Q: The target is the gas vesicle protein GvpO from Bacillaceae, possibly just one domain of it.

Target sequence: MKTEEIISTTKDYFREYLAPVHRITAITSRGKNWEVGVEVIEEKEYMKRYGRDQLIGTYLVRLDEDLEVTSFERTSLRKRTSTSIHGEEEAE

The starting design is a 91-residue minibinder: QESFLELADRLIPLAGDVEDQVAIMRWARSASREAEDPAVQLLRRAARAILAGDPEEALRILEEVEGLSDRPEDRAFRRALERIAERLRRQ

Predicted structure:
Amino acid sequence: MKTEEIISTTKDYFREYLAPVHRITAITSRGKNWEVGVEVIEEKEYMKRYGRDQLIGTYLVRLDEDLEVTSFERTSLRKRTSTSIHGEEEAE
Amino acid sequence: QESFLELADRLIPLAGDVEDQVAIMRWARSASREAEDPAVQLLRRAARAILAGDPEEALRILEEVEGLSDRPEDRAFRRALERIAERLRRQ
């Protein structure tokens, strides 16, 4: 089933080239292409601070009609314990 | 202060393909662990020059950093930045 293939391909790509997927949040058809929402648990460069936070990075991933990953970008970064869906206010 | 990962987020849309996007993100993670390394600092400066609209300065810095690091992430990132800067210079 195409949805299962999209999920598997995206997870494999992230595991191999980026970081393991925490959760797939959305799959959207864009003509012949696909957009996939991905969450990753990010490690902050300053994680050695007392009280360090885990962050959730949200990515938009684009796949072509052959289900090859063609681009990605991080669209937001939020604290893992945050209940805010506007998660643009991250630790900085 | 902008983290290496935040810098990468600003650079990712400028990359011409997904291989350079990977190079940028991998570098940012590696650079976070090697923040004091002179090559990492020069690469950060080159990236900032690109984002400031000065691709000539970026290319000058990228020449300076060549050979300073054996890390594959640094080399891949340098090449990714060179491609971005060359494209911007031609506009």

How does it sit?

A: All structures and outcomes here are computed predictions, untested by experiment. The binder uses its first two helices. From helix 1, Leu5 and Asp9 meet target Arg74, while Ile12 lies against target Phe72 and Glu73. From helix 2, Val18, Gln21, Val22 and Met25 gather around that same Phe72, on a target strand. Farther along, Arg26, Arg29 and Ser32 reach target residues including Tyr17, Glu42 and Glu45.

Q: The first variant changes binder leucine 5 to proline and serine 32 to histidine. Leu5 has a backbone hydrogen bond to target Arg74, and Ser32 touches Glu45. By your best estimate, does this strengthen, weaken or preserve binding?

A: Strengthens, by this estimate, making it the current lead. Pro5 packs against target Tyr46, and His32 still touches Glu45. Proline often suits the start of a helix and stacks well on aromatic rings, but neither edit can be credited separately.

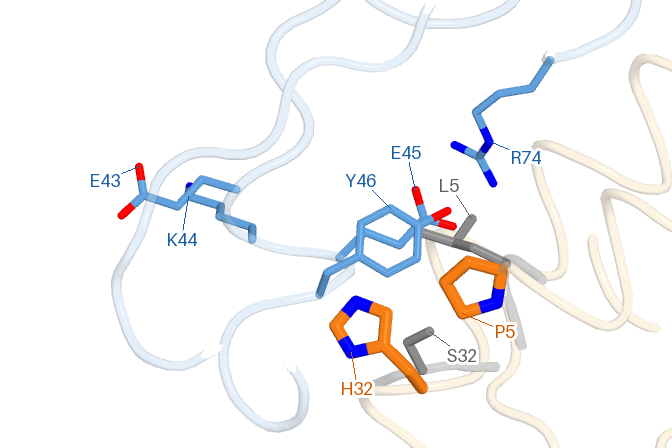
Leucine 5 to proline and serine 32 to histidine near target Glu45, Tyr46 and Arg74, with old side chains gray, new ones orange and target residues blue. These views use one predicted model apiece and draw its polar contacts as dashes; the description keeps to bonds found in a majority of the models.

Q: Binder Gln21 touches target Ser71 and Phe72, hydrogen bonding to the latter's backbone, and Val22 sits against Tyr13, Tyr17 and Phe72. What is the expected outcome of glutamine 21 to lysine with valine 22 to methionine?

A: Probably much diminished binding, with no reliable placement on the target. Lysine lacks glutamine's amide, and methionine may crowd the aromatic rings.

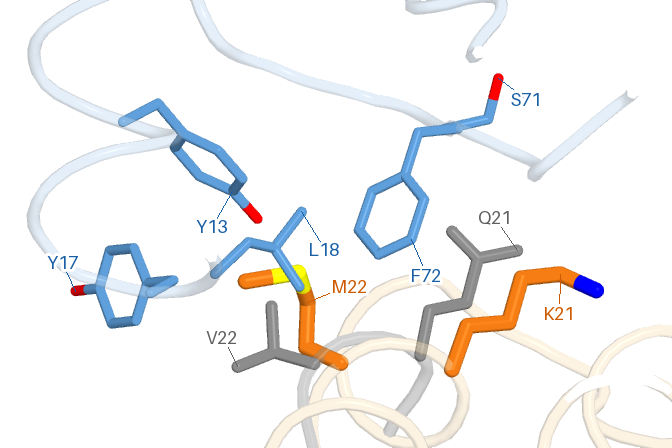
Glutamine 21 to lysine and valine 22 to methionine near target Tyr13, Tyr17 and Phe72.

Q: Binder Ile12 rests on target Phe72. Does isoleucine 12 to tyrosine leave binding unchanged?

A: No, predicted binding falls sharply, and the pose becomes uncertain. A large, rigid ring may not fit where isoleucine does.

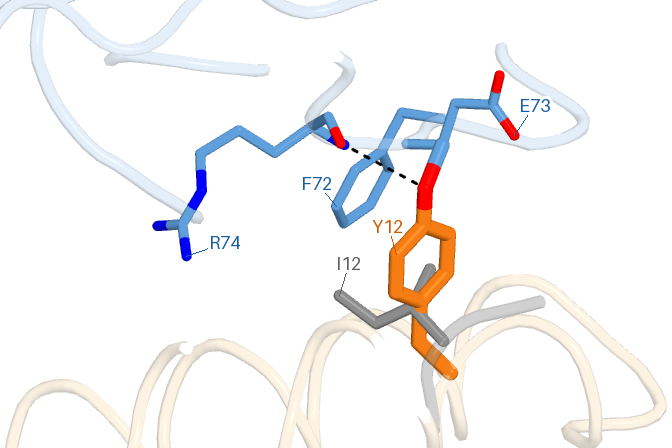
Isoleucine 12 to tyrosine beside target Phe72, Glu73 and Arg74.

Q: How do you estimate valine 22 to alanine, amid target Tyr13, Tyr17 and Phe72?

A: It weakens binding greatly, by this estimate, and no dependable complex emerges. Alanine probably leaves a gap between the rings that valine fills.

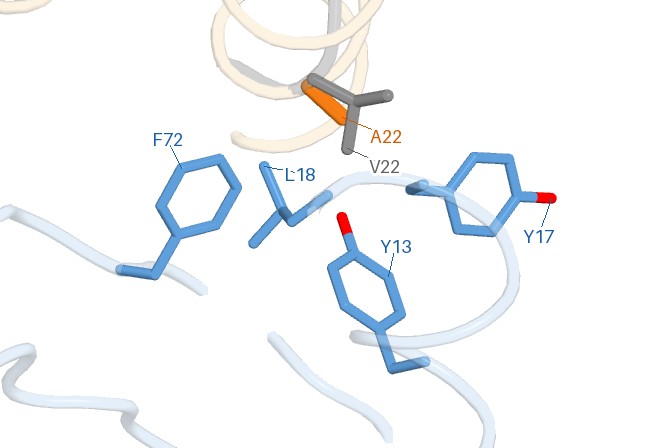
Valine 22 to alanine among target Tyr13, Tyr17 and Phe72.

Q: What is expected from valine 22 to methionine, in that same cluster, with alanine 28 to arginine, where the binder has no steady contact?

A: Probably far poorer binding, without a trustworthy pose. Both methionine variants fare badly, hinting that the site prefers a compact side chain, though each carries a second edit.

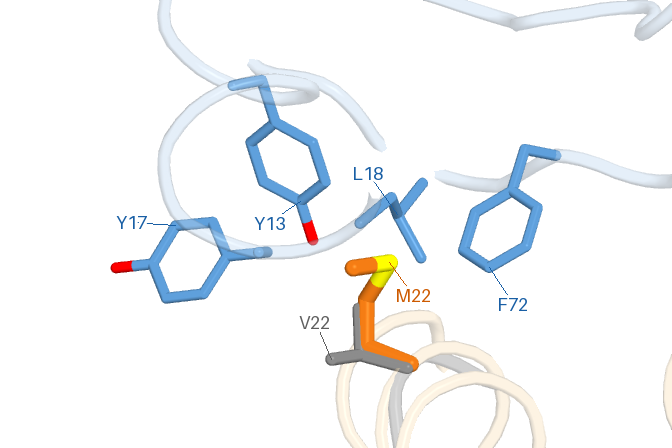
Valine 22 to methionine, overlaid on the earlier design's pose, near target Tyr13, Tyr17 and Phe72.

Q: Binder His32 touches target Glu45, while Glu64, on helix 4, has no steady contact. Do histidine 32 to serine and glutamate 64 to arginine leave binding unchanged?

A: No, predicted binding goes up, and this becomes the current lead. Ser32 keeps the Glu45 contact, and Arg64 has no steady partner. Elsewhere, Pro5 gains target Leu77, Met25 gains Arg74, and Arg33 gains Glu45. Added positive charge might suit this acidic target, but the edited residues' contacts don't explain the gain. Histidine is evidently dispensable.

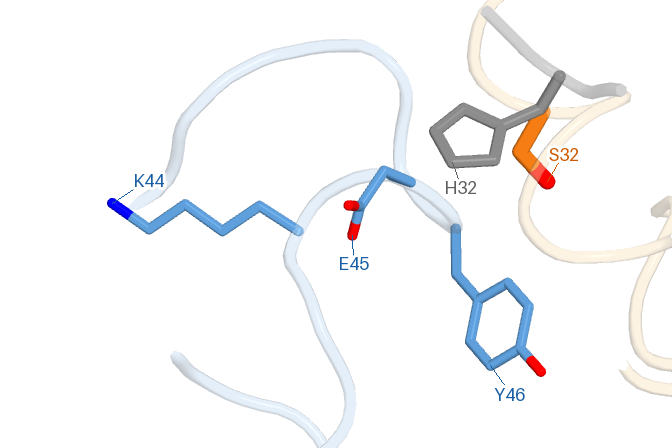
Histidine 32 to serine beside target Lys44, Glu45 and Tyr46.

Q: Binder Val18 lies on target Tyr13, Thr70, Ser71 and Phe72, and Met25 on Leu18, Phe72 and Arg74. What is your estimate for valine 18 to threonine with methionine 25 to valine?

A: Much weaker binding, with no settled pose in the prediction. Threonine puts a hydroxyl into a largely nonpolar contact, and valine lacks methionine's reach. Either could be responsible.

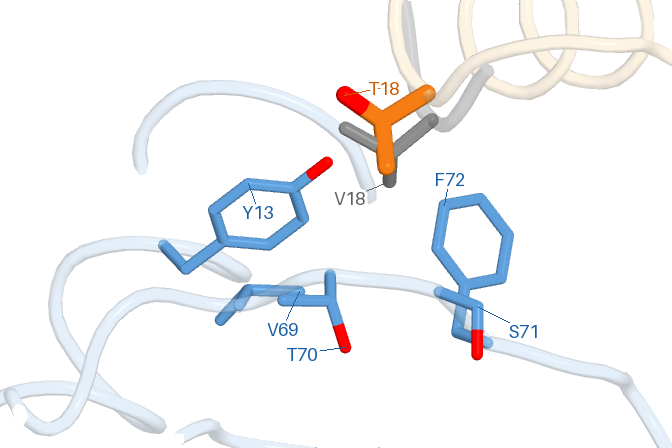
Valine 18 to threonine near target Tyr13, Thr70, Ser71 and Phe72.

Q: Binder Asp9 forms a salt bridge with target Arg74. What is the expected outcome of aspartate 9 to glutamine, plus valine 18 to tyrosine beside target Tyr13 and the Phe72 strand?

A: Probably a steep loss of binding, and the binder cannot be placed reliably. Glutamine gives up the charge pairing, while tyrosine may be too bulky.

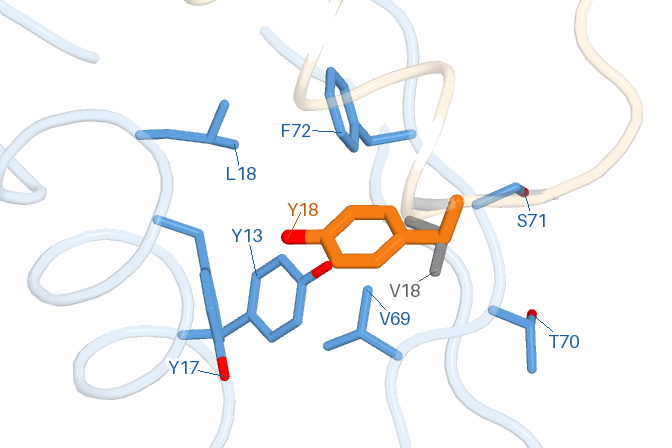
Valine 18 to tyrosine, overlaid on the earlier design's pose, near target Tyr13, Thr70 and Phe72.

Q: Binder Arg26 hydrogen bonds to the backbone of target Glu16 and Tyr17 and leans on Tyr17, while Ser32 touches Glu45. Do arginine 26 to tryptophan and serine 32 to isoleucine leave binding unchanged?

A: No, predicted binding drops a long way, leaving the pose in doubt. Tryptophan is unlikely to reproduce arginine's hydrogen bonds, and isoleucine puts a greasy group beside a charged one.

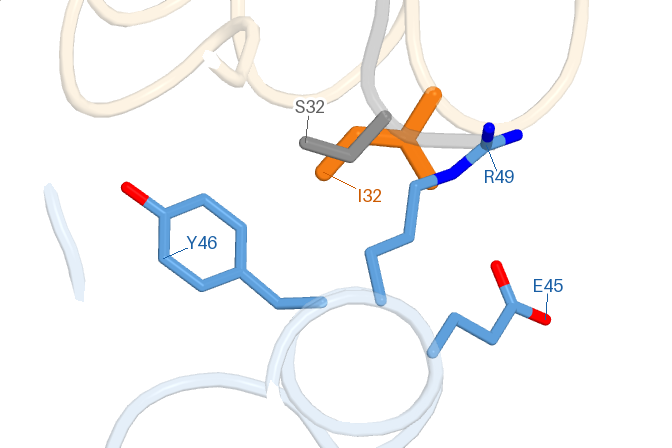
Serine 32 to isoleucine near target Glu45, Tyr46 and Arg49.

Q: In the current lead, binder Arg29 lies against target Tyr46, and Val18 still meets Tyr13 and the Phe72 strand. How do you estimate valine 18 to leucine with arginine 29 to aspartate?

A: They weaken binding severely, by this estimate, with no credible pose. Aspartate brings negative charge toward the target's nearby glutamates, though leucine could also be the cause.

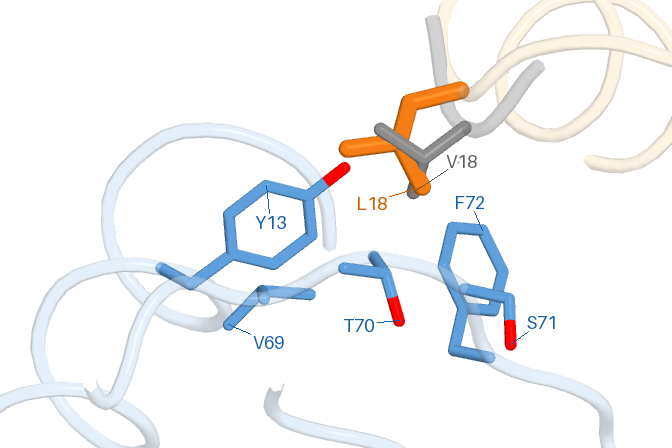
Valine 18 to leucine near target Tyr13, Val69 and Phe72.

Q: What is expected from valine 18 to leucine alone, against those same target residues?

A: Probably much diminished binding, again without a dependable pose. Leucine alone is enough, so the previous variant says little about aspartate. This site appears to need valine's size and shape as well as its hydrophobicity.

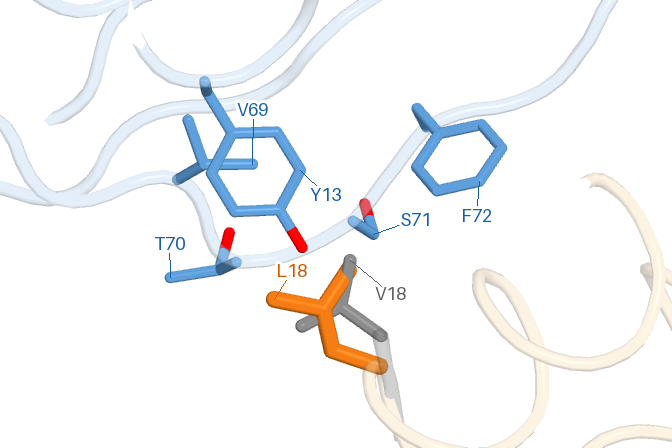
Valine 18 to leucine beside target Thr70, Ser71 and Phe72.

Q: Binder Val22 fills the target's aromatic cluster, and Arg26 holds the backbone of Glu16 and Tyr17. Do valine 22 to aspartate and arginine 26 to phenylalanine leave binding unchanged?

A: No, predicted binding goes far down, and no clear arrangement emerges. Burying a charge among aromatic rings is likely costly, and phenylalanine's side chain cannot donate hydrogen bonds.

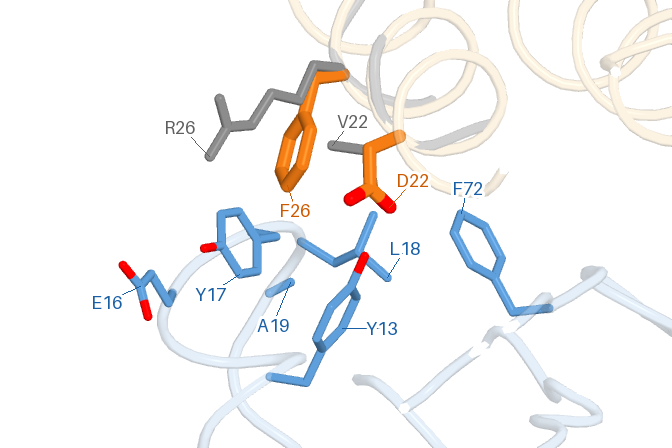
Valine 22 to aspartate and arginine 26 to phenylalanine, overlaid on the earlier design's pose, near target Glu16, Tyr17 and Phe72.

Q: Binder Gln21 bonds to the backbone of target Phe72, and Ala28 grazes Tyr46. What is your estimate for glutamine 21 to valine with alanine 28 to leucine?

A: Much weaker predicted binding, with the placement unresolved. Valine cannot supply that hydrogen bond, and leucine may crowd Tyr46.

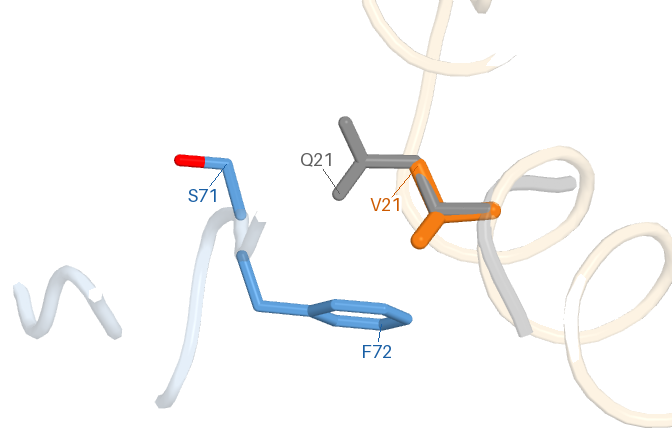
Glutamine 21 to valine, overlaid on the earlier design's pose, beside target Ser71 and Phe72.

Q: Binder Ser3, in the loop before helix 1, has no steady target contact. What is the expected outcome of serine 3 to asparagine?

A: Probably greatly improved binding, and this is now the current lead. Asn3 packs against target Arg49 and Tyr50. Pro5 trades Leu77 for Met47 and Tyr50, Met25 trades Arg74 for Tyr59, and Ser32 leaves Glu45. The longer polar side chain seems to anchor the binder's N-terminal end on this target loop.

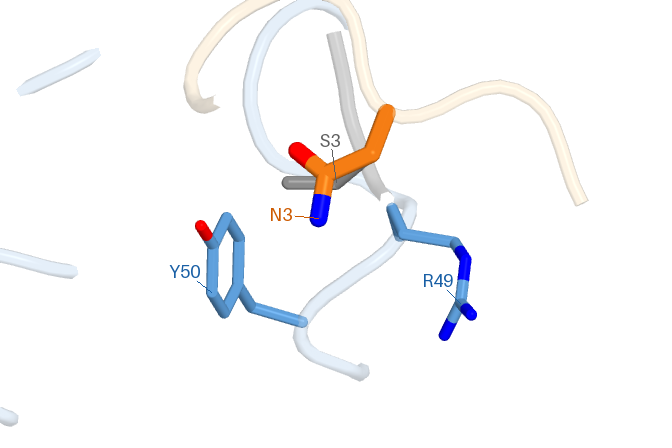
Serine 3 to asparagine beside target Arg49 and Tyr50.

Q: Binder Glu6 just brushes target Tyr50, and Gln21 retains its bond to Phe72. Do glutamate 6 to lysine and glutamine 21 to lysine leave binding unchanged?

A: No, predicted binding falls heavily. Lys6 has no steady contact, and Lys21 touches Ser71 and Phe72 without the hydrogen bond. Asn3 loses Arg49 and Tyr50, Pro5 slips from Met47 to Leu77, and Met25 regains Arg74. Both the missing bond and the loosened N-terminal end plausibly contribute.

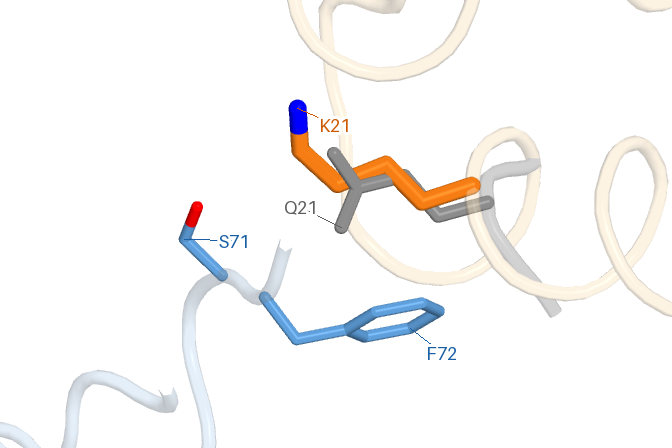
Glutamine 21 to lysine beside target Ser71 and Phe72.

Q: How do you estimate glutamate 6 to methionine, at the edge of target Tyr50, with isoleucine 12 to glutamine, which replaces a contact with Phe72 and Glu73?

A: They weaken binding considerably, by this estimate. Met6 finds no steady partner, and Gln12 only skims Phe72. Asn3 again lets go, Pro5 picks up Leu77, and Arg33 loses a salt bridge to target Glu43. Polar glutamine probably covers Phe72 poorly. Both variants replacing Glu6 lose the Asn3 contacts, so it may help indirectly.

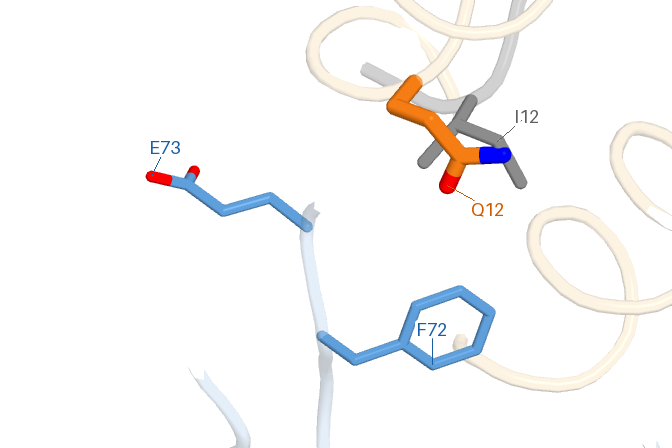
Isoleucine 12 to glutamine beside target Phe72 and Glu73.

Q: Binder Arg26 holds the backbone of target Glu16 and Tyr17, while Arg29 now pairs with Glu42 and lies on Tyr46. What is expected from arginine 26 to leucine with arginine 29 to asparagine?

A: Probably far poorer binding, with no convincing pose. Both replacements are shorter and uncharged, which likely sacrifices the hydrogen bonds and the salt bridge together.

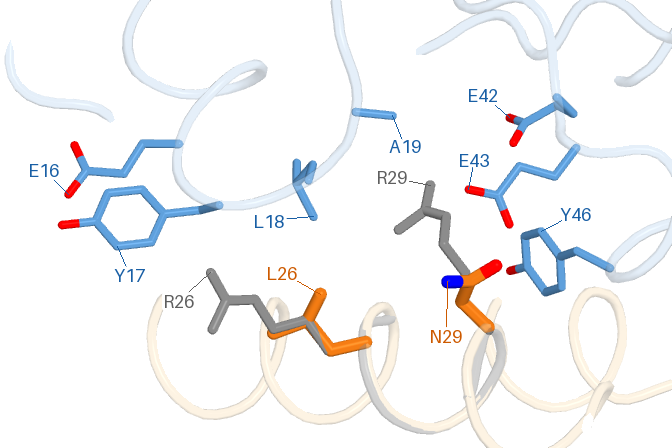
Arginine 26 to leucine and arginine 29 to asparagine, overlaid on the earlier design's pose, near target Glu16, Tyr17, Glu42 and Tyr46.

Q: Binder Val22 contacts target Tyr13, Tyr17 and Phe72, and Arg33 pairs with Glu43. Do valine 22 to alanine and arginine 33 to tyrosine leave binding unchanged?

A: No, predicted binding drops sharply. Ala22 hardly reaches the rings. Tyr33 hydrogen bonds to Glu43 and touches Glu45, but Arg26 loses its backbone bonds, and Ser32 loses one to target Lys48. Alanine was damaging alone earlier, so a gap at position 22 may be explanation enough.

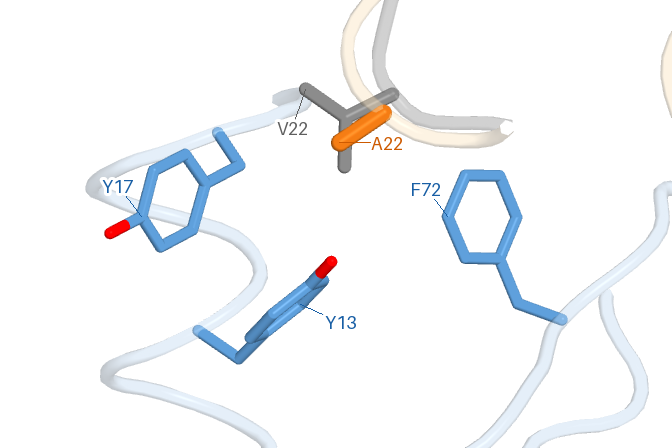
Valine 22 to alanine among target Tyr13, Tyr17 and Phe72.

Q: What is your estimate for glutamine 21 to methionine, where the binder touches target Ser71 and bonds to the backbone of Phe72?

A: Much weaker predicted binding, and no reliable pose. Methionine is similar in size but has no amide. Along with the lysine and valine variants, this suggests the hydrogen bond matters.

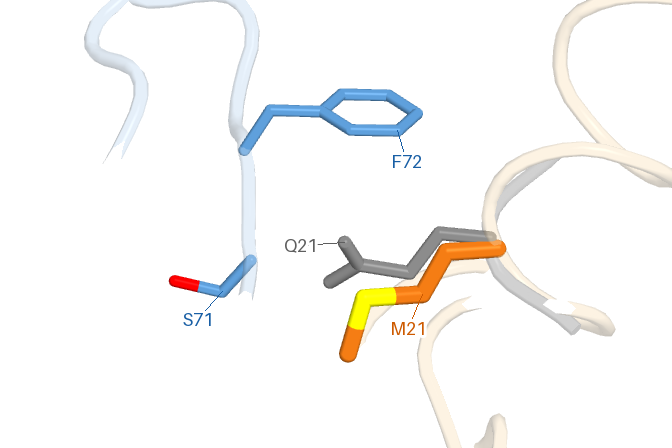
Glutamine 21 to methionine beside target Ser71 and Phe72.

Q: Which design comes out best overall?

A: The one carrying serine 3 to asparagine, leucine 5 to proline and glutamate 64 to arginine, with position 32 back at serine. It is predicted to bind far better than the starting design, with a confidently modelled interface.

Final sequence: QENFPELADRLIPLAGDVEDQVAIMRWARSASREAEDPAVQLLRRAARAILAGDPEEALRILERVEGLSDRPEDRAFRRALERIAERLRRQ

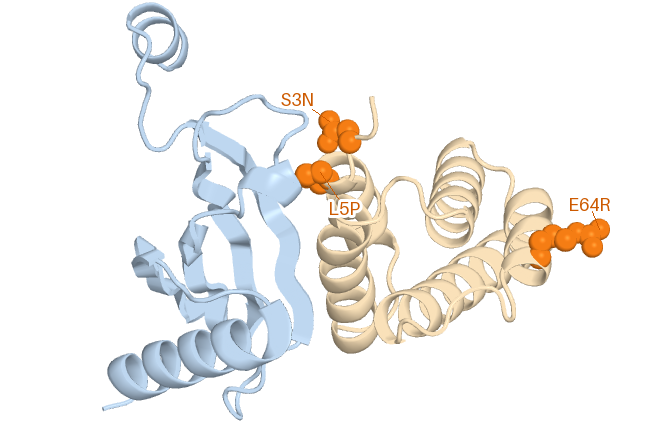
The whole final complex, with the target pale blue, the binder pale orange and side chains that differ from the start as orange spheres.

Q: What does this target want from a binder?

A: The predictions favor a close hydrophobic fit around target Phe72, Tyr13 and Tyr17: isoleucine at binder position 12 and valines at 18 and 22, alongside an amide at 21 to bond to the target's backbone. Single edits support each of these. They also favor asparagine at 3, against the target's Arg49 and Tyr50, with Pro5 packing nearby.

Other positions are tested only in combination, so the case for keeping them is less certain. Met25 adds nonpolar packing, Arg26 supplies hydrogen bonds to the target's backbone, and Asp9, Arg29 and Arg33 pair with target Arg74, Glu42 and Glu43, respectively. Small residues at 28 and 32 fit against target Tyr46.

The predictions argue against enlarging the side chains at 12 or 18, shrinking the one at 22, putting polar groups into that hydrophobic patch, or giving up the amide at 21.